Interviewer: TsaE, a tRNA threonylcarbamoyladenosine biosynthesis protein from the Patescibacteria group, offers an exposed strand beside a mix of greasy and charged side chains. How does a minibinder satisfy backbone hydrogen bonds, cover nonpolar surface and accommodate charges all at once?

The target sequence, possibly a single domain, is: MYTVYIMHEVISNSPEETQKYAERIVQALAQIKGTRGTGTIVALQGNLGAGKTVFVKGVAQALGIKETITSPTFVIEKKYTLPAQASWKNLIHIDAYRLESEDELNTLDWSYIATDPNNLIMLEWPEQVGRGVPDRAVWIEFEVVDDTTRKLHIPTSIKLD

The starting binder is: MKRIPALARIDDPDLLARLREKNYKPGGDFVPGEIDDDGILYIYDRETKKLLLEIPLEKVTFR

Predicted starting complex, target first:
């Protein structure tokens, strides 16, 4: 049995365009935020330099975070408290690059983090933790085209105006 | 013929065996692909973009 997501492709020619897409995507996610009482997971798949952390910066900016966003590659997880008016209470940025399996997610209390509806989770390098990423996660694939150009593949369930 | 972008999660042991015969080791995650008008899913190598497999959609569960 094969699980398949139908995607659409958008083109970004700069970090600013990537962040603009991030804003549009997080706004769409806020509108469809589940009433089922679970966390919102965005899995960011792509090679180094493909724009994953730039995307997270765009999300954070759209949600009113003023702190500098850097990938938590060595510390694995960073939590940011969102302004009271935001659709979520927390932005959780996880970089799984250094993890070797889904079992290592347990050291982060993943089951509690992933199921908390107050959490918006940005997960870089989701392929490192495999089946630890729920099927309900929103997968975004980043492809490097050239020095300034990236392709983002976004599930068609996410409507961009 | 227009192809629509897709991502496929590799869970099927037969699919994994076929990919290994092509020297491709999926990370247990979604692999990039496309779907055409004839109902065929094309699966590509993430790095090289080389075509790895063609799968009829009738064998596919959509999420």
């Amino acid at each position: 049995m094969y699980t398949v997501y139908i995607m659409h492709e958008v083109i970004s020619n700069s970090p600013e365009e990537t962040q603009k897409y991030a804003e549009r995507i997080v706004q769409a996610l806020a509108q469809i935020k589940g009433t089922r009482g679970t966390g919102t997971i965005v899995a960011l798949q792509g090679n180094l330099g493909a724009g994953k952390t730039v995307f997270v910066k765009g999300v954070a900016q759209a949600l009113g975070i003023k702190e500098t966003i850097t990938s938590p590659t060595f510390v694995i997880e960073k939590k940011y408290t969102l302004p009271a008016q935001a659709s979520w209470k927390n932005l959780i940025h996880i970089d799984a690059y250094r993890l070797e399996s889904e079992d290592e997610l347990n050291t982060l209390d993943w089951s509690y983090i992933a199921t908390d509806p107050n959490n918006l989770i940005m997960l870089e390098w989701p392929e490192q933790v495999g089946r630890g990423v729920p099927d309900r996660a929103v997968w975004i694939e980043f492809e490097v085209v050239d020095d300034t150009t990236r392709k983002l593949h976004i599930p068609t369930s996410i409507k961009l105006d | 013929m227009k192809r629509i972008p897709a991502l496929a999660r590799i869970d099927d042991p037969d699919l994994l065996a076929r990919l290994r015969e092509k020297n491709y080791k999926p990370g247990g995650d979604f692999v990039p692909g496309e779907i055409d008008d004839d109902g065929i899913l094309y699966i590509y190598d993430r790095e090289t973009k080389k075509l790895l497999l063609e799968i009829p959609l009738e064998k596919v569960t959509f999420r």

Designer: It begins with two strands pairing along the target's N-terminal segment. Every structure and binding effect here is a computational prediction, with no experimental measurement behind it.

Interviewer: The first trial is L7M/R9Q/E47D/R63Y. Binder L7, R9 and R63 pair with the target strand, R9 also forms a salt bridge with target D135, and E47 is peripheral.

Designer: The calculation disfavors it. No reliable binding arrangement emerges, so the cause is unclear, and the starting design remains the current lead.

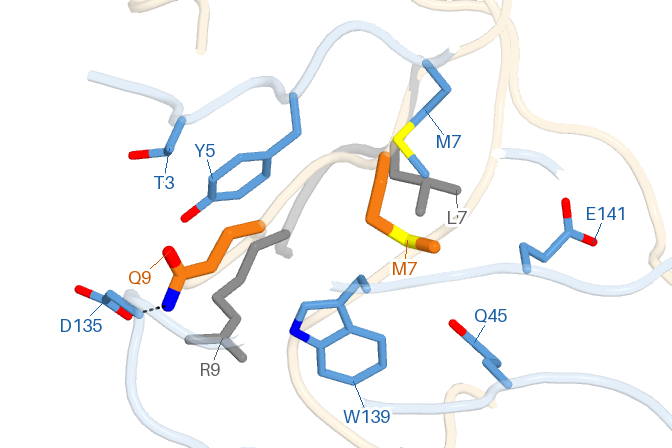
R9Q and L7M near target T3, Y5, M7 and D135, with old side chains gray, new ones orange and target residues blue. Each close-up shows one of several predicted models, with close polar atoms joined by dashes; only those that persist from model to model count as bonds in the text.

Interviewer: What about G27A/F30W/P32W/K59N? Binder F30 rests against target Y5 and W139, while the other three only graze the target.

Designer: This is favored and becomes the current lead. On the target, A27 meets E127 and W139, W30 adds a hydrogen bond to the G130 backbone, and W32 covers M7, W139, I140 and E141 while hydrogen bonding to Q45. N59 stays marginal. Greater surface coverage probably helps, though the credit is shared.

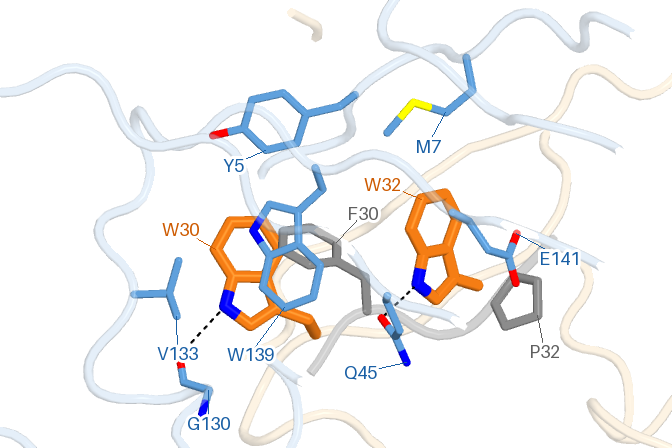
F30W and P32W near target Y5, M7, Q45, G130 and W139.

Interviewer: Next comes E58L, where the glutamate just brushes target Y2.

Designer: The calculation is essentially indifferent, so it is not kept. Leucine is equally distant, presumably leaving little to gain.

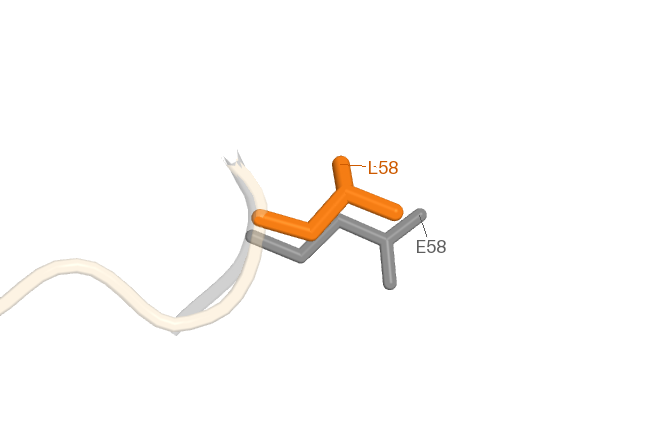
E58L, with no target residue close enough to draw.

Interviewer: And P5I/A6M/D12S/D29M? Binder P5 pairs with target M7, and A6 skims that strand. D12 hydrogen bonds to target Y2, and D29 has a salt bridge with target R131.

Designer: Strongly disfavored. The model cannot place this binder with confidence, so no single substitution can be blamed.

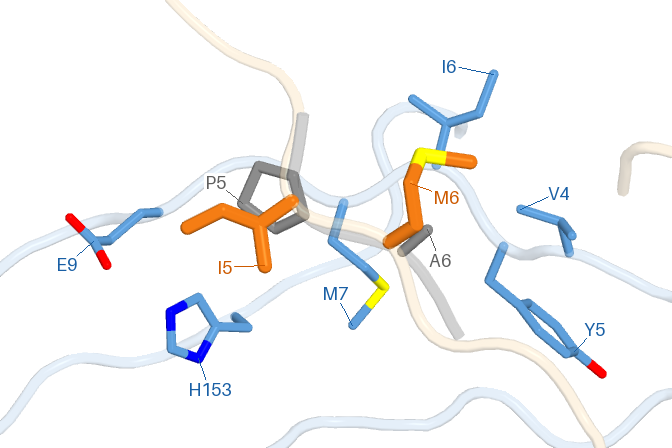
P5I and A6M near target Y5, I6, M7 and H153.

Interviewer: W32N alone replaces the ring spanning target M7, W139, I140 and E141.

Designer: The calculation disfavors it. Asparagine still hydrogen bonds to target Q45 and touches E141, but loses the other three. That suggests the hydrogen bond is insufficient without the ring's broad surface.

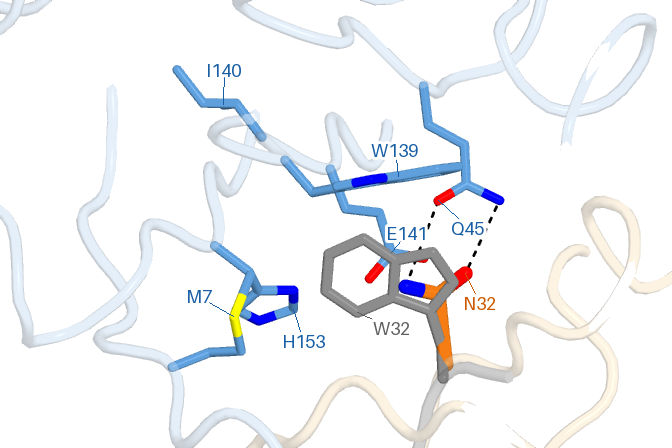
W32N near target M7, Q45, W139, I140 and E141.

Interviewer: F62Y adds a hydroxyl to a ring lying on target V4 and I6.

Designer: It is favored and joins the current lead. Tyrosine touches the same residues, with no new hydrogen bond to the target, so the contacts don't explain the gain.

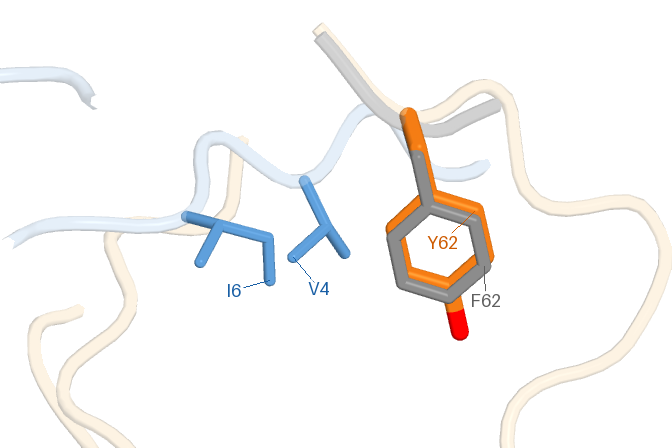
F62Y beside target V4 and I6.

Interviewer: How does A6I/A8E/I35S/R63M fare? Both alanines skim the target strand, I35 contacts its V4, and R63 pairs with its V4 and I6.

Designer: The calculation strongly disfavors it and finds no dependable placement. Serine could weaken a nonpolar contact, or larger residues could crowd the strands, but that is conjecture.

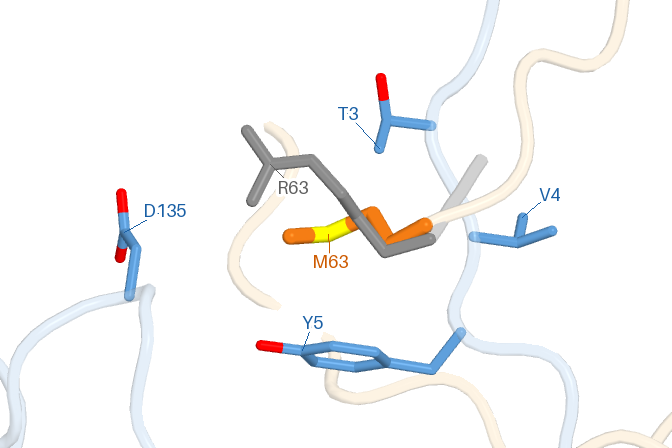
R63M near target T3, V4, Y5 and D135.

Interviewer: D29Y removes the aspartate's salt bridge with target R131.

Designer: This is favored, and the current lead takes it. Tyrosine lies against R131 instead. An aromatic face can suit arginine's flat, charged group, and may offer more than a salt bridge competing with water.

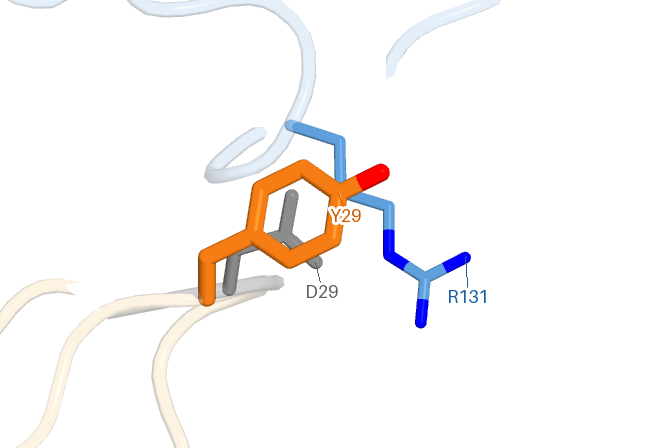
D29Y beside target R131.

Interviewer: In D37E/D38R/I43V/T61I, only binder T61 has steady target contacts, pairing with Y2 and V4.

Designer: The set is favored and carried forward. I61 keeps the pairing and adds contact with target M1, though binder D12 loses its bond to target Y2. Isoleucine suits both a strand and a methionine neighbor, but the remote substitutions may contribute too.

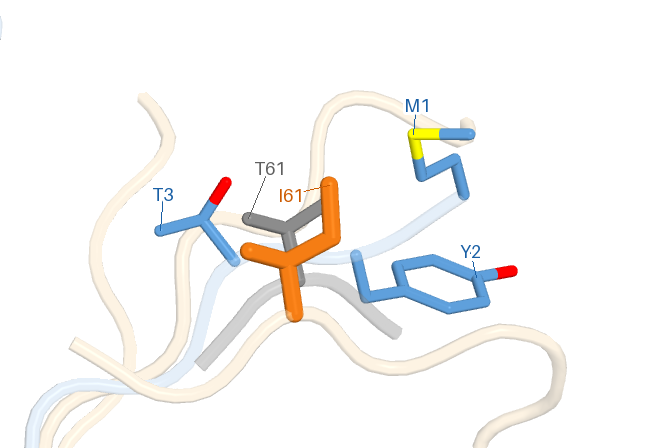
T61I near target M1, Y2 and T3.

Interviewer: Consider L7I/L15I/K25Q/R63V. Binder L7 touches target M7 and W139, L15 touches Y2, K25 grazes Q128, and R63 lies over T3 and Y5.

Designer: It is heavily disfavored. Backbone pairing survives, but I7 trades target M7 for Y5, and binder P5, A27 and W30 each lose a contact. Branching next to the backbone may shift the fit.

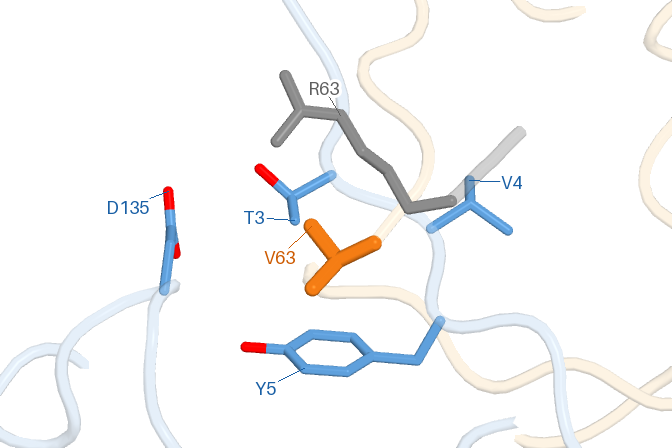
R63V near target T3, V4, Y5 and D135.

Interviewer: What of A8D/K25F/R46Y/L57V? Binder R46 has a salt bridge with target E141, L57 contacts target Y2, and the others are marginal.

Designer: Strongly disfavored by the calculation, with no trustworthy complex to inspect. Losing the salt bridge is one possible cause.

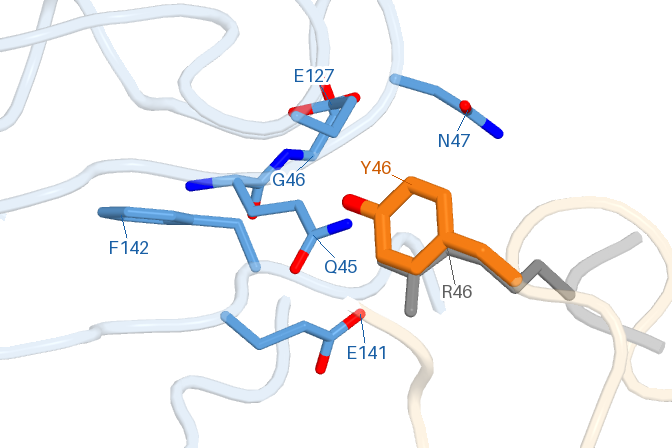
R46Y near target Q45, N47, E127 and E141.

Interviewer: Then W30F/W32E/E58D/Y62F. Both tryptophans touch target W139, E58 sits at the fringe, and Y62 covers target V4 and I6.

Designer: The calculation disfavors this. F30 and F62 keep their contacts, but E32 gives up the ring's coverage and approaches target E141, probably with repulsion. Binder R46 and K49 also lose their salt bridges, and the earlier gain from F62Y is undone.

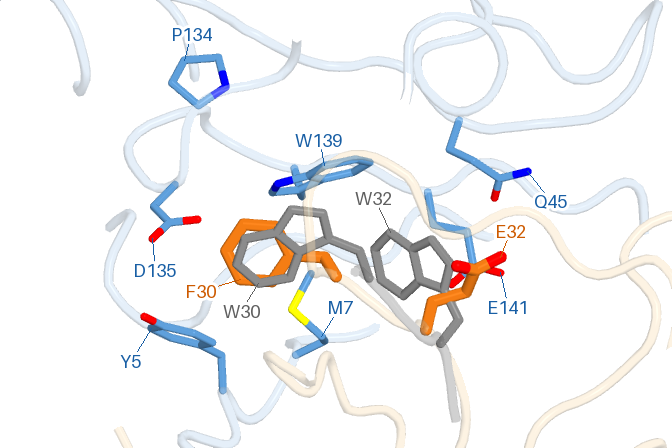
W32E and W30F near target Y5, Q45, W139 and E141.

Interviewer: And R9L/W30K/G39N/E58D? Binder R9 has its salt bridge with target D135, and W30 touches target Y5, D135 and W139. G39 and E58 make little or no contact.

Designer: It is favored and becomes the current lead. L9 keeps the backbone pairing and lies against target T3, Y5 and D135. K30 takes over the salt bridge while still touching W139, and binder Y29 gains a hydrogen bond to D135. Positions 9 and 30 appear to exchange nonpolar and charged roles, though neither is tested alone.

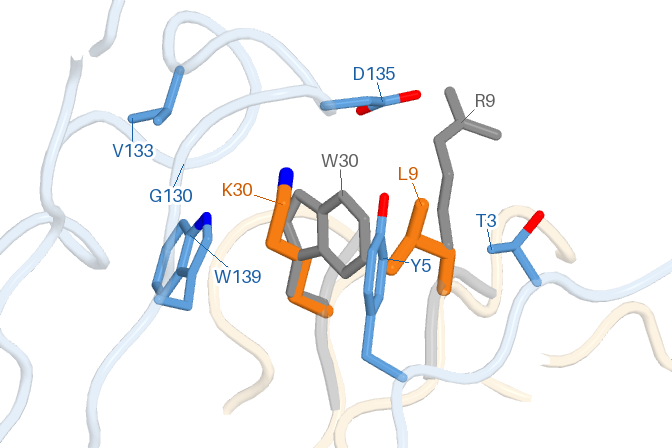
R9L and W30K near target T3, Y5, D135 and W139.

Interviewer: Next is D11Y/A27N/W32H/Y62L. Binder D11 has a salt bridge with target R131, A27 and W32 meet target W139, and Y62 covers target V4 and I6.

Designer: The calculation strongly disfavors it. Y11 hydrogen bonds to target D135, N27 to Q45, and H32 to Q45, W139 and E141. Those bonds apparently cannot repay the lost salt bridge and the smaller side chains at 32 and 62.

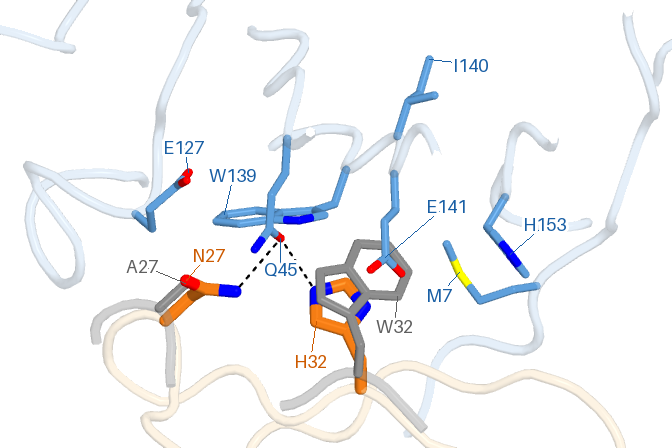
W32H and A27N near target Q45, E127, W139 and E141.

Interviewer: How about P5F/Y29W/K49H/R63W? Binder P5 touches target H153, Y29 hydrogen bonds to D135, K49 has a salt bridge with E143, and R63 covers T3 and Y5.

Designer: This is disfavored. F5 adds side-chain contact with target M7, but the D135 hydrogen bond, E143 salt bridge and T3 contact disappear. Extra rings seem a poor exchange for them.

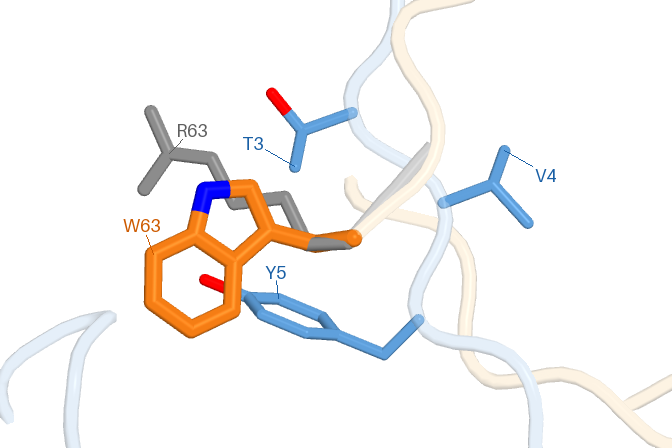
R63W near target T3, V4 and Y5.

Interviewer: Take P5E/L7F/L9E/W32F. Binder P5, L7 and L9 line the target strand, and W32 spans the patch around target W139.

Designer: It is heavily disfavored. Although E5 hydrogen bonds to target H153, it sits near the target's E9, while the binder's new E9 approaches target D135. F32 loses target M7, I140 and Q45. Repulsion and reduced coverage probably combine.

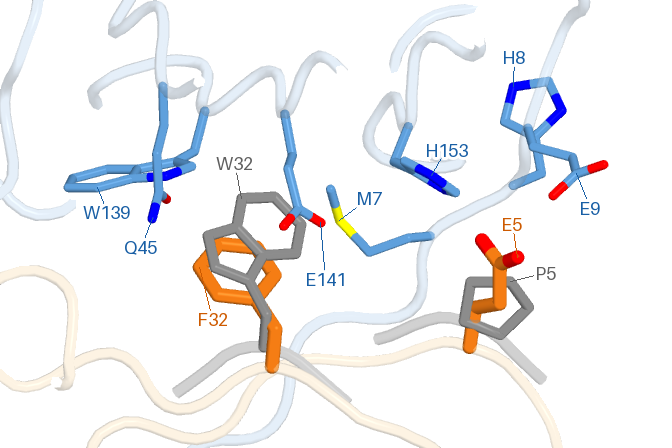
P5E and W32F near target M7, E9, W139 and H153.

Interviewer: A27V enlarges the alanine tucked against target E127 and W139.

Designer: The calculation disfavors it. Valine touches the same residues, but binder W32 loses target I140, suggesting that the added bulk nudges the ring aside.

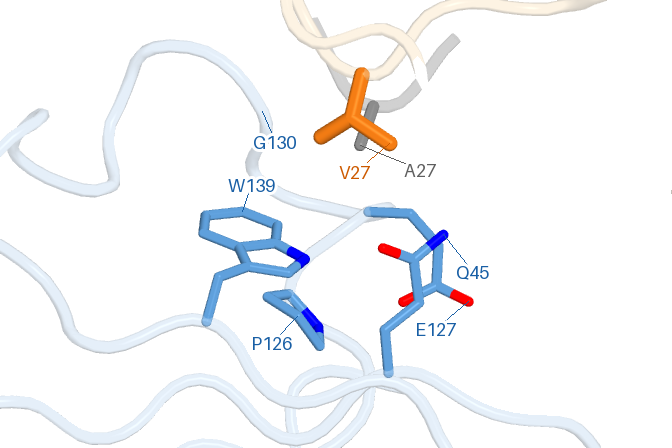
A27V near target P126, E127, G130 and W139.

Interviewer: Which design comes out best overall?

Designer: The one reached with R9L/W30K/G39N/E58D. It is strongly favored over the start, and its interface is confidently predicted.

Its sequence is: MKRIPALALIDDPDLLARLREKNYKPAGYKVWGEIDERNILYVYDRETKKLLLEIPLDNVIYR

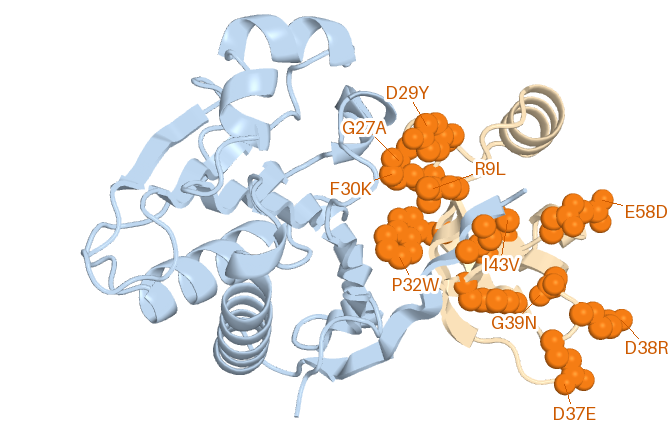
The whole final complex, with the target pale blue, the binder pale orange and side chains that differ from the start as orange spheres.

Interviewer: So what does this target want?

Designer: The predictions favor backbone pairing along its N-terminal strand through binder positions 5, 7, 9, 59, 61 and 63, with nonpolar side chains at 7, 9 and 61. Single substitutions support tryptophan at 32 and a small alanine at 27 around target W139, plus tyrosine at 29 against target R131 and at 62 over target V4 and I6. With less certainty, they favor opposite charges: binder D11, K30, R46 and K49 facing target R131, D135, E141 and E143, respectively. They argue against shrinking position 32, crowding 27, giving up nonpolar coverage for hydrogen bonds, or placing acids at 5, 9 or 32 beside the target's own carboxylates.